Mutating a minibinder against a GCN5-related N-acetyltransferase

The target was a bacterial GCN5-related N-acetyltransferase.

Target sequence: MELNIQLMDYDKAREISIWTYKDPYSMYNMDGSDECIKEFLSGYYFSVSNKEKKLIGYYCFGKFAQVPIGNQFGAYDSKEFTDIGLGMKPSLCGKGMGIDFFRKGLEFARNELSIEKFRLTVADFNERAIKVYEKLGFKKVDYFERVSDLGKIKFWIMILC

Starting binder: GPDAERVAELFERLEELFEELMEDEVIRDEARRDEIIAEIREVAAEIKELFRRLSPADRARFSEEYPDLYLVFVYLKNEEREN

In silico complex, binder last:
């Protein structure tokens, strides 16, 4: 898979902001709001396109890849790791592309951003993503739970050295 | 040193520029967004030139002081080589 990775721009941010995922992954849906688009334009996000210039997904590096409530549990206290997040276009999910997509993100981070040590946060129910991360060498090292009116979600903290 | 002080000013400016991109009136104004992005690249280019003269300790300090903004700077300086 050959990818074009660029700093997020407005048109791609707008497109991504209205992506809709199937249950149980609908918690990752964005709301198309200006606030969502602004976050994508923050400098923390990179768009990912194929060689036909079709949008495939995005990568995020830094604080916006964290789940904020995790700070209350000390989940991000270690500063030796860079947090990574990612999302694939909904129509491409579940087609065996996840491992190569994430491997390319790690290669980009190492080669273009000089990142060596990675951390990620993943919901426990996202078994598909966890399997991809484990195949790429990430290991679970901690967890925390987010409790809200809608229920409880367990998040794993995983690292790759 | 004067180079490190200038780099600190430029990182502050880079931060301000990304904040401006997120303003309500800017997000809807393509011409203004393009102007800000062009300035971001100019600021990154100036940081890149000054960074070559910094001590390793000073370079490491900026990655610690601006941990996330430093990543986008590294991307921008490398973009000129391979993009």
């Amino acid at each position: 898979m050959e990818l074009n990775i660029q700093l997020m721009d407005y048109d791609k941010a707008r497109e991504i902001s209205i992506w809709t995922y199937k249950d149980p992954y609908s918690m990752y849906n964005m709301d198309g709001s200006d606030e969502c688009i602004k976050e994508f334009l923050s400098g923390y996000y990179f768009s990912v396109s194929n060689k036909e210039k079709k949008l495939i997904g995005y990568y995020c590096f830094g604080k916006f890849a964290q789940v904020p409530i995790g700070n209350q549990f000390g989940a991000y206290d270690s500063k030796e790791f860079t947090d990574i997040g990612l999302g694939m276009k909904p129509s491409l999910c579940g087609k065996g592309m996840g491992i190569d997509f994430f491997r390319k993100g790690l290669e980009f981070a190492r080669n273009e951003l000089s990142i060596e040590k990675f951390r990620l946060t993943v919901a426990d129910f996202n078994e598909r993503a966890i399997k991809v991360y484990e195949k790429l060498g990430f290991k679970k090292v901690d967890y925390f739970e987010r409790v809200s009116d809608l229920g409880k979600i367990k998040f794993w903290i995983m690292i790759l050295c | 040193g004067p180079d490190a002080e200038r780099v600190a000013e430029l990182f502050e400016r880079l931060e301000e520029l990304f904040e401006e991109l997120m303003e309500d009136e800017v997000i809807r104004d393509e011409a203004r967004r393009d102007e800000i992005i062009a300035e971001i690249r100019e600021v990154a280019a100036e940081i890149k030139e000054l960074f070559r003269r910094l001590s390793p300790a000073d370079r490491a300090r900026f990655s610690e002081e601006y941990p996330d903004l430093y990543l986008v700077f590294v991307y921008l300086k490398n973009e000129e080589r391979e993009n």

All structures and binding effects described here were computed by a model, and none was measured.

The first mutant was Leu71Pro, in the binder's fifth helix, where leucine packed against the target's Ile115. The predicted verdict was stabilizing for binding, and the mutant became the parent. Proline kept that contact and added the target's Leu113. It often disrupts helices, but here its compact ring apparently suited the hydrophobic patch.

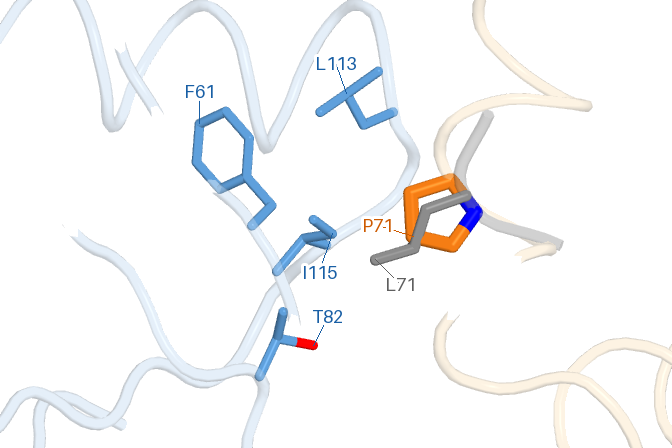
Leu71Pro near the target's Leu113 and Ile115, with the old side chain gray, the new one orange and target residues blue. In every panel, a dashed line is a polar contact in that particular model; some don't hold up in repeat predictions, and the text doesn't count them.

Arg28Lys/Arg33Tyr/Arg81Leu replaced Arg28, which grazed the target's Asp34, Arg33, which packed on its Tyr10, and Arg81, which had no steady partner. The model estimated greatly diminished binding, so the parent stayed. Lys28 formed a salt bridge with Asp34, while Tyr33 lay against the target's Leu41 instead of Tyr10. Losing the Tyr10 contact may have outweighed the new charge pair.

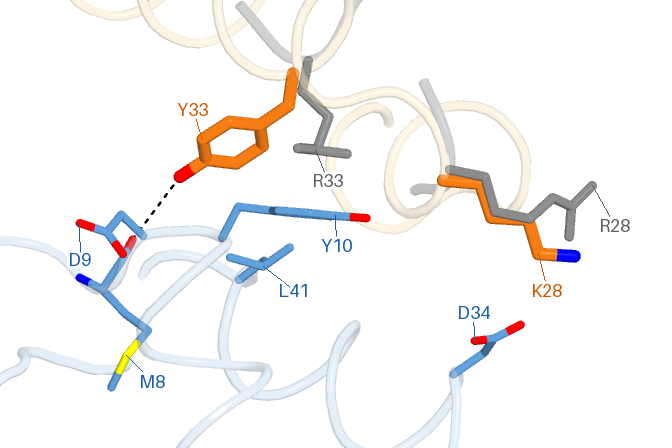
Arg33Tyr and Arg28Lys with the target's Tyr10, Asp34 and Leu41.

Glu23Asp/Arg28Asp/Arg33Asn/Arg81His changed the same arginines, along with a loop glutamate that brushed the target's Lys38. Predicted affinity fell sharply, and the model could not place the binder reliably. Plausibly Asp28 repelled the target's Asp34, and Asn33 was too short to cover its Tyr10.

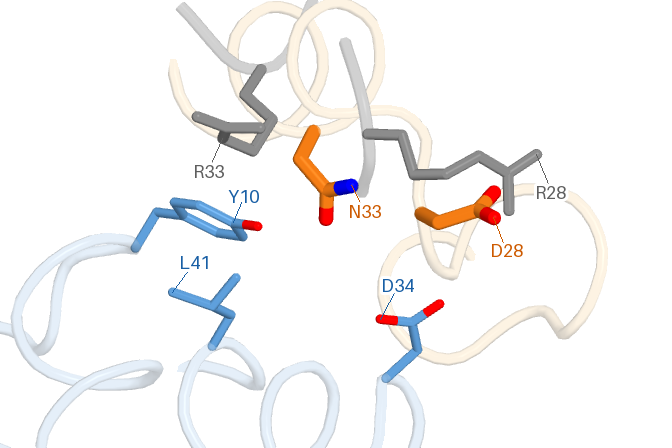
Arg28Asp and Arg33Asn with the target's Tyr10, Asp34 and Leu41.

In Phe18Leu/Leu21Ala/Tyr75Asp, the original Phe18 rested on the target's Ser42 and Gly43, and Leu21 just reached its Leu41. Tyr75 packed among the target's Gln6, Leu7, Phe46, Phe108 and Leu113 and hydrogen-bonded to the Leu7 backbone. Were the binder to take on these mutations, the expected result would be a large loss of binding. No dependable pose emerged. A carboxylate among hydrophobic residues was a likely problem, though the other mutations also removed nonpolar surface.

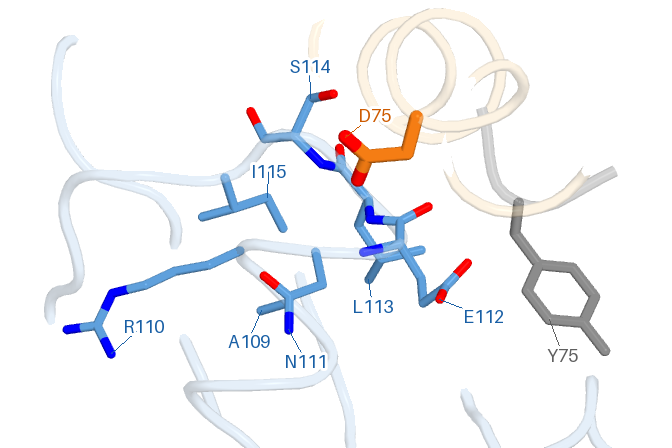
Tyr75Asp, overlaid on the parent's pose, near the target's Glu112, Leu113 and Ile115.

Tyr75Leu changed only the tyrosine in that largely hydrophobic pocket. The bottom line was much poorer predicted binding, again with no reliable pose. Hydrophobicity alone was evidently not enough. Leucine, like aspartate, lacks the long aromatic side chain and its hydroxyl, and either feature could have mattered.

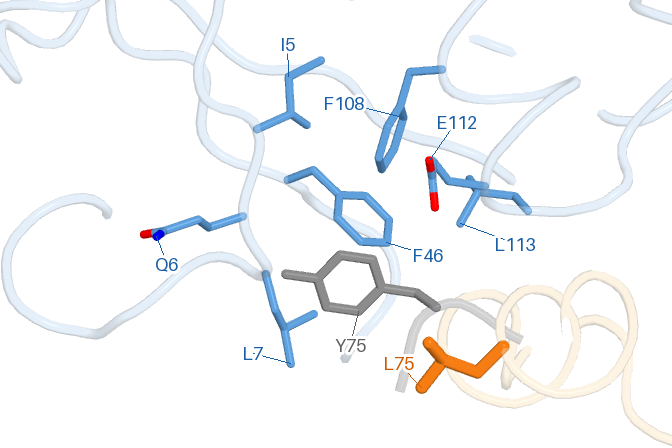
Tyr75Leu, overlaid on the parent's pose, among the target's Gln6, Leu7, Phe46, Phe108 and Leu113.

Leu21Glu altered the first-helix residue that lightly touched the target's Leu41. It was predicted to be strongly destabilizing for binding and was dropped. Glutamate actually packed against Leu41, so lost contact did not explain the result. Holding a charge against a nonpolar side chain may have cost too much in lost hydration.

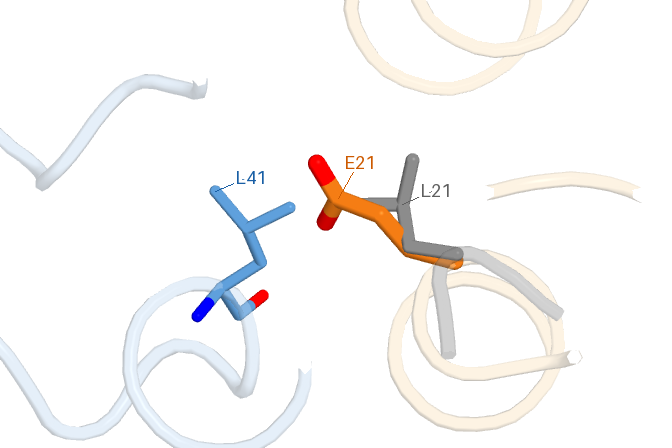
Leu21Glu beside the target's Leu41.

Met22Gln/Ser63Arg/Glu80Leu replaced a methionine lying on the target's Lys38 and Ser42, plus two residues without steady target contacts. The model estimated that this boosted binding, and the mutant became the parent. Gln22 kept methionine's partners, Arg63 reached from the fourth helix to hydrogen-bond with the target's Ser114 backbone, and Leu80 stayed out of the interface. The new bond and a more polar residue against a polar surface may both have helped, but neither was tested alone.

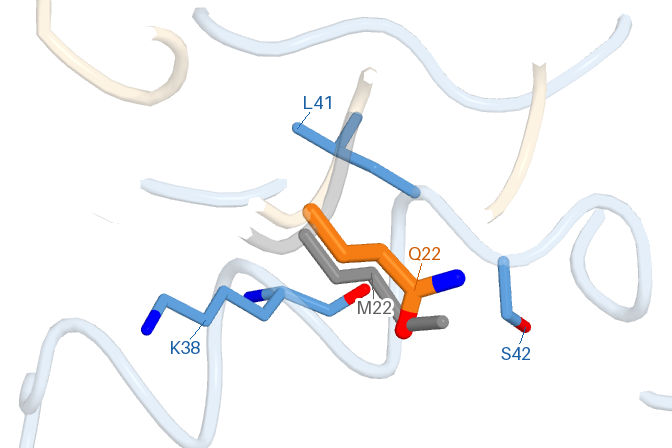
Met22Gln with the target's Lys38, Leu41 and Ser42.

Arg63Leu/Asp68Val/Pro71Phe/Val72Met changed that arginine and three fifth-helix residues. Asp68 packed on the target's Tyr44, Pro71 on its Leu113 and Ile115, and Val72 on its Gly43. Computed affinity dropped steeply, and the binding pose became uncertain. Leucine could not supply arginine's side-chain hydrogen bond, and the bulkier residues at 71 and 72 may have crowded the interface.

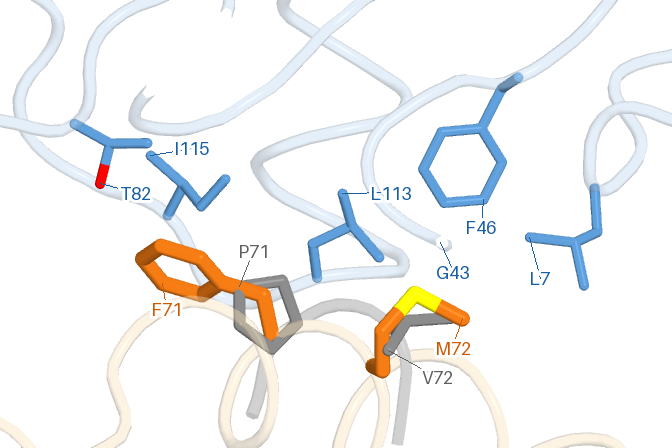
Pro71Phe and Val72Met with the target's Leu7, Gly43, Leu113 and Ile115.

Next came Gln22Gly/Ile27Ala/Asn78His. Gln22 lay on the target's Lys38 and Ser42, Ile27 packed against its Tyr10, Ile37, Lys38 and Leu41, and Asn78 hydrogen-bonded to its Glu112 side chain and backbone. Adopting these mutations would be expected to weaken binding, so the parent stayed. Gly22 only skimmed the target, Ala27 retained just Tyr10, and His78 lost the backbone bond. The binder's Asp24 also lost its salt bridge to Lys38. Smaller side chains probably left this helical face of the target poorly covered.

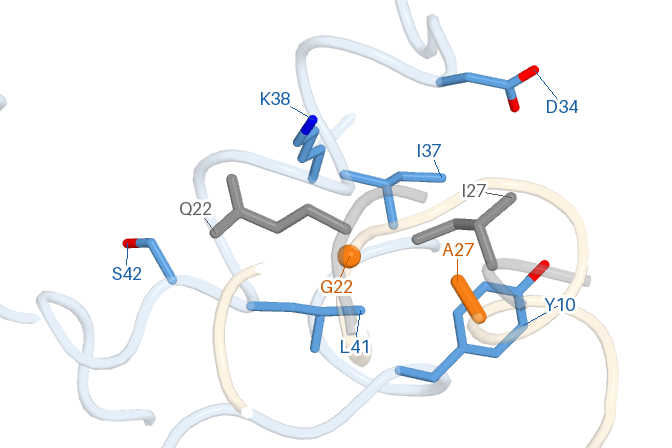
Ile27Ala and Gln22Gly with the target's Tyr10, Ile37, Lys38, Leu41 and Ser42.

Ile27Leu/Pro67Gln/Asp68Glu/Val74Ser changed the same isoleucine, a proline with no steady partner, the aspartate on the target's Tyr44 and a valine on its Leu113. On balance, predicted binding improved, and this became the parent. Leu27 packed on the target's Tyr10, Asp34 and Lys38. Gln67 hydrogen-bonded to the target's Lys79 backbone, and the longer Glu68 reached its Lys63 backbone while keeping Tyr44. Ser74 stayed on Leu113 and bonded to the target's Ser114 and Glu112 backbone, and the binder's Tyr70 now packed on Ser114. The added hydrogen bonds offered a plausible explanation, though no single mutation could be credited.

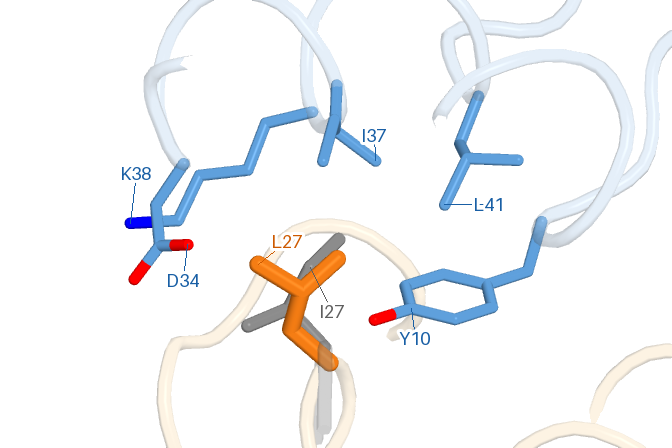
Ile27Leu with the target's Tyr10, Asp34, Ile37, Lys38 and Leu41.

In Phe18Lys/Glu23Asp/Leu76Ile, the outgoing Phe18 covered the target's Leu7, Ser42 and Gly43, Glu23 grazed its Lys38, and Leu76 had no steady partner. The model judged the mutant strongly destabilizing for binding and found no trustworthy pose. The other two changes were conservative, so suspicion fell on the flexible, charged lysine replacing a flat ring.

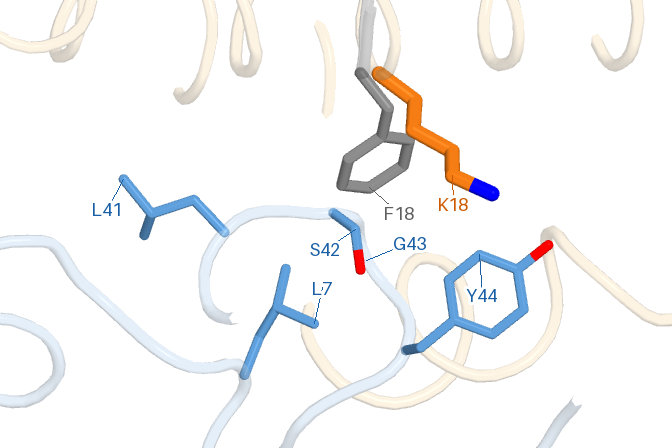
Phe18Lys with the target's Leu7, Ser42 and Gly43.

Phe18Tyr/Leu21Phe/Asp24Asn/Asn78Asp altered that ring again, along with Leu21 on the target's Leu41, Asp24 salt-bridged to its Lys38, and Asn78 bonded to its Glu112. The model estimated far weaker binding and could not settle on a pose. These modest-looking swaps removed a charge needed for the salt bridge and introduced an acid next to Glu112. The larger residues at 18 and 21 may also have fitted badly.

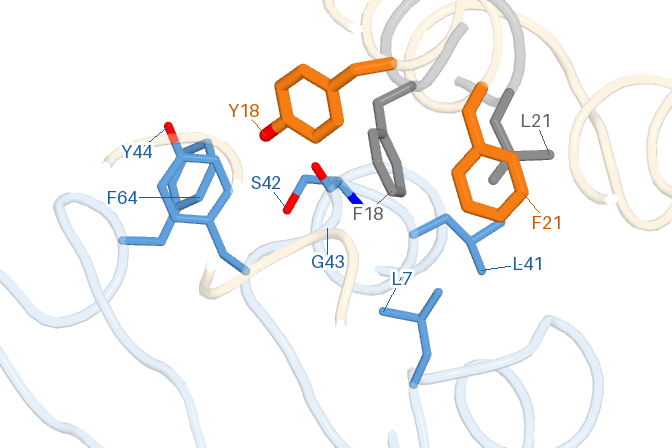
Phe18Tyr and Leu21Phe, overlaid on the parent's pose, with the target's Leu7, Leu41, Ser42 and Gly43.

Gln22Asn/Asp24Ser/Arg33His/Pro71Asp replaced the residues on the target's Lys38 and Ser42, its Tyr10, and its Leu113 and Ile115. Predicted affinity went far down, with no convincing placement of the binder. Serine could not sustain Asp24's salt bridge, and Asp71 would put a charge against hydrophobic side chains. Either could have contributed.

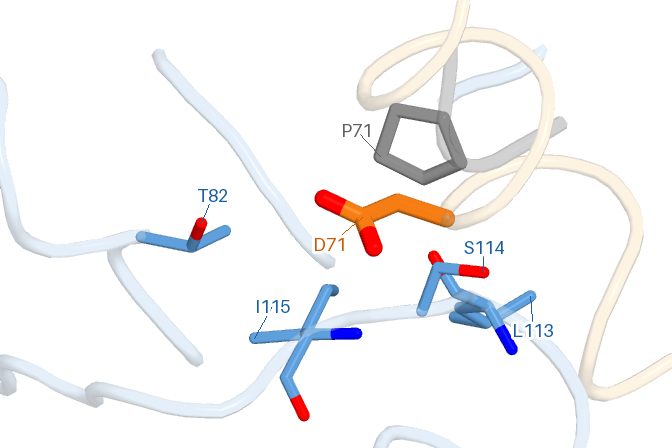
Pro71Asp, overlaid on the parent's pose, with the target's Leu113, Ser114 and Ile115.

Phe18Thr/Arg28Tyr/Gln67Ile changed the ring over the target's Gly43, an arginine now salt-bridged to its Asp34, and the glutamine bonded to its Lys79 backbone. A binder carrying these mutations would be expected to bind far less well. Thr18 only brushed the target's Ser42, Tyr28 hydrogen-bonded to Asp34, and Ile67 packed on the target's Thr82. The binder's Arg33 moved from the target's Tyr10 to its Met8 and Leu41, and Leu21 lost Leu41. The new contacts apparently could not make up for the lost packing and charge pairing.

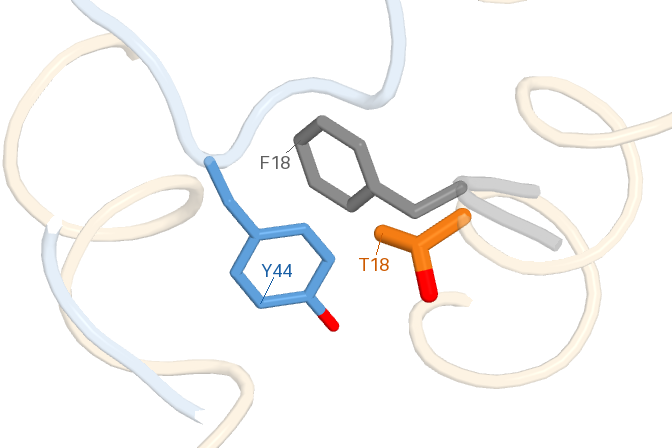
Phe18Thr near the target's Tyr44, with the parent overlaid on the mutant's pose.

Phe18Asn/Glu23Gly/Glu68Tyr/Leu76Ala revisited Phe18, the lightly engaged Glu23 and the uninvolved Leu76, and also replaced Glu68, which touched the target's Tyr44 and Lys63. The upshot was much poorer predicted binding. The binder shifted, with Asn18 hydrogen-bonding to Tyr44 and Tyr68 scarcely reaching it. The binder's Leu21, Gln22 and Leu27 lost the target's Leu41, Lys38 and Tyr10, respectively. This suggested that Phe18, Glu68 or both had helped hold the binder in register.

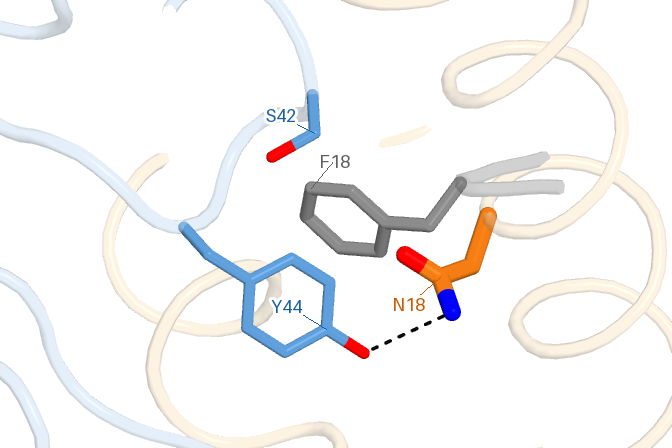
Phe18Asn near the target's Ser42 and Tyr44, with the parent overlaid on the mutant's pose.

Gln22Tyr/Gln67Trp/Glu68Trp/Pro71Ala replaced Gln22 on the target's Lys38 and Ser42, the residues bonded to its Lys79 and Lys63 backbones, and the proline on its Leu113 and Ile115. The predicted effect was strongly destabilizing for binding, and no pose was reliable. Large aromatics probably suited these polar sites poorly, while alanine offered less packing surface than proline.

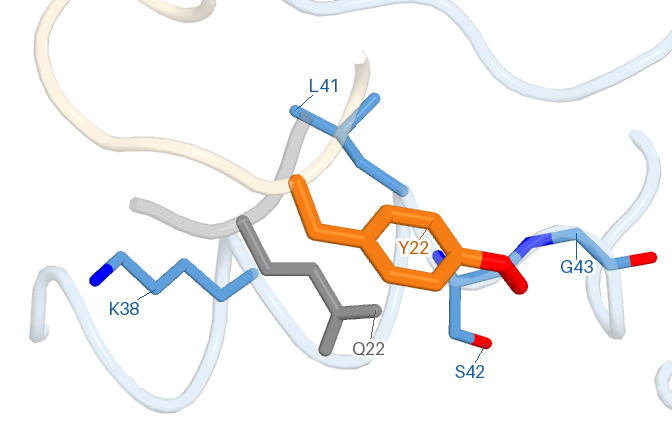
Gln22Tyr with the target's Lys38, Leu41, Ser42 and Gly43.

The best design was therefore the parent carrying Met22Gln/Ile27Leu/Ser63Arg/Pro67Gln/Asp68Glu/Leu71Pro/Val74Ser/Glu80Leu. It was predicted to bind far better than the starting design, with a confidently modelled interface.

Final binder: GPDAERVAELFERLEELFEELQEDEVLRDEARRDEIIAEIREVAAEIKELFRRLSPADRARFREEYQELYPVFSYLKNELREN

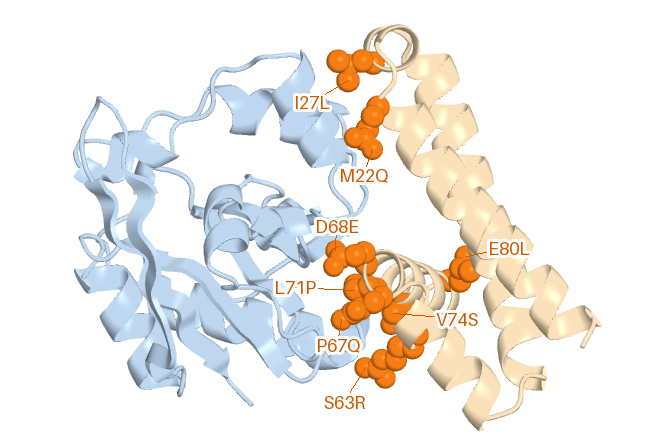
The final complex, with the target pale blue, the binder pale orange and side chains that differ from the start as orange spheres.

Against this target, the predictions favored a hydrophobic core of contacts surrounded by polar ones. Single mutations gave the firmest evidence, supporting Tyr75 in the pocket around the target's Phe46 and Phe108, Pro71 on its Leu113 and Ile115, and leucine over glutamate at 21 beside its Leu41. Every mutant lacking Phe18, the ring over the target's Leu7, Ser42 and Gly43, fared much worse, although each carried other mutations too.

Combined mutations gave more tentative support to Gln22 and Leu27 against the target's Lys38, Arg33 on its Tyr10, and Asp24 and Arg28 paired with its Lys38 and Asp34. They also favored polar side chains at binder positions 63, 67, 68, 74 and 78 that could hydrogen-bond to the target's backbone. The predictions argued against charges on the hydrophobic patches, new acids beside the target's Asp34 or Glu112, shrinking the packing residues, and replacing the hydrogen-bonding residues with bulky hydrophobic ones.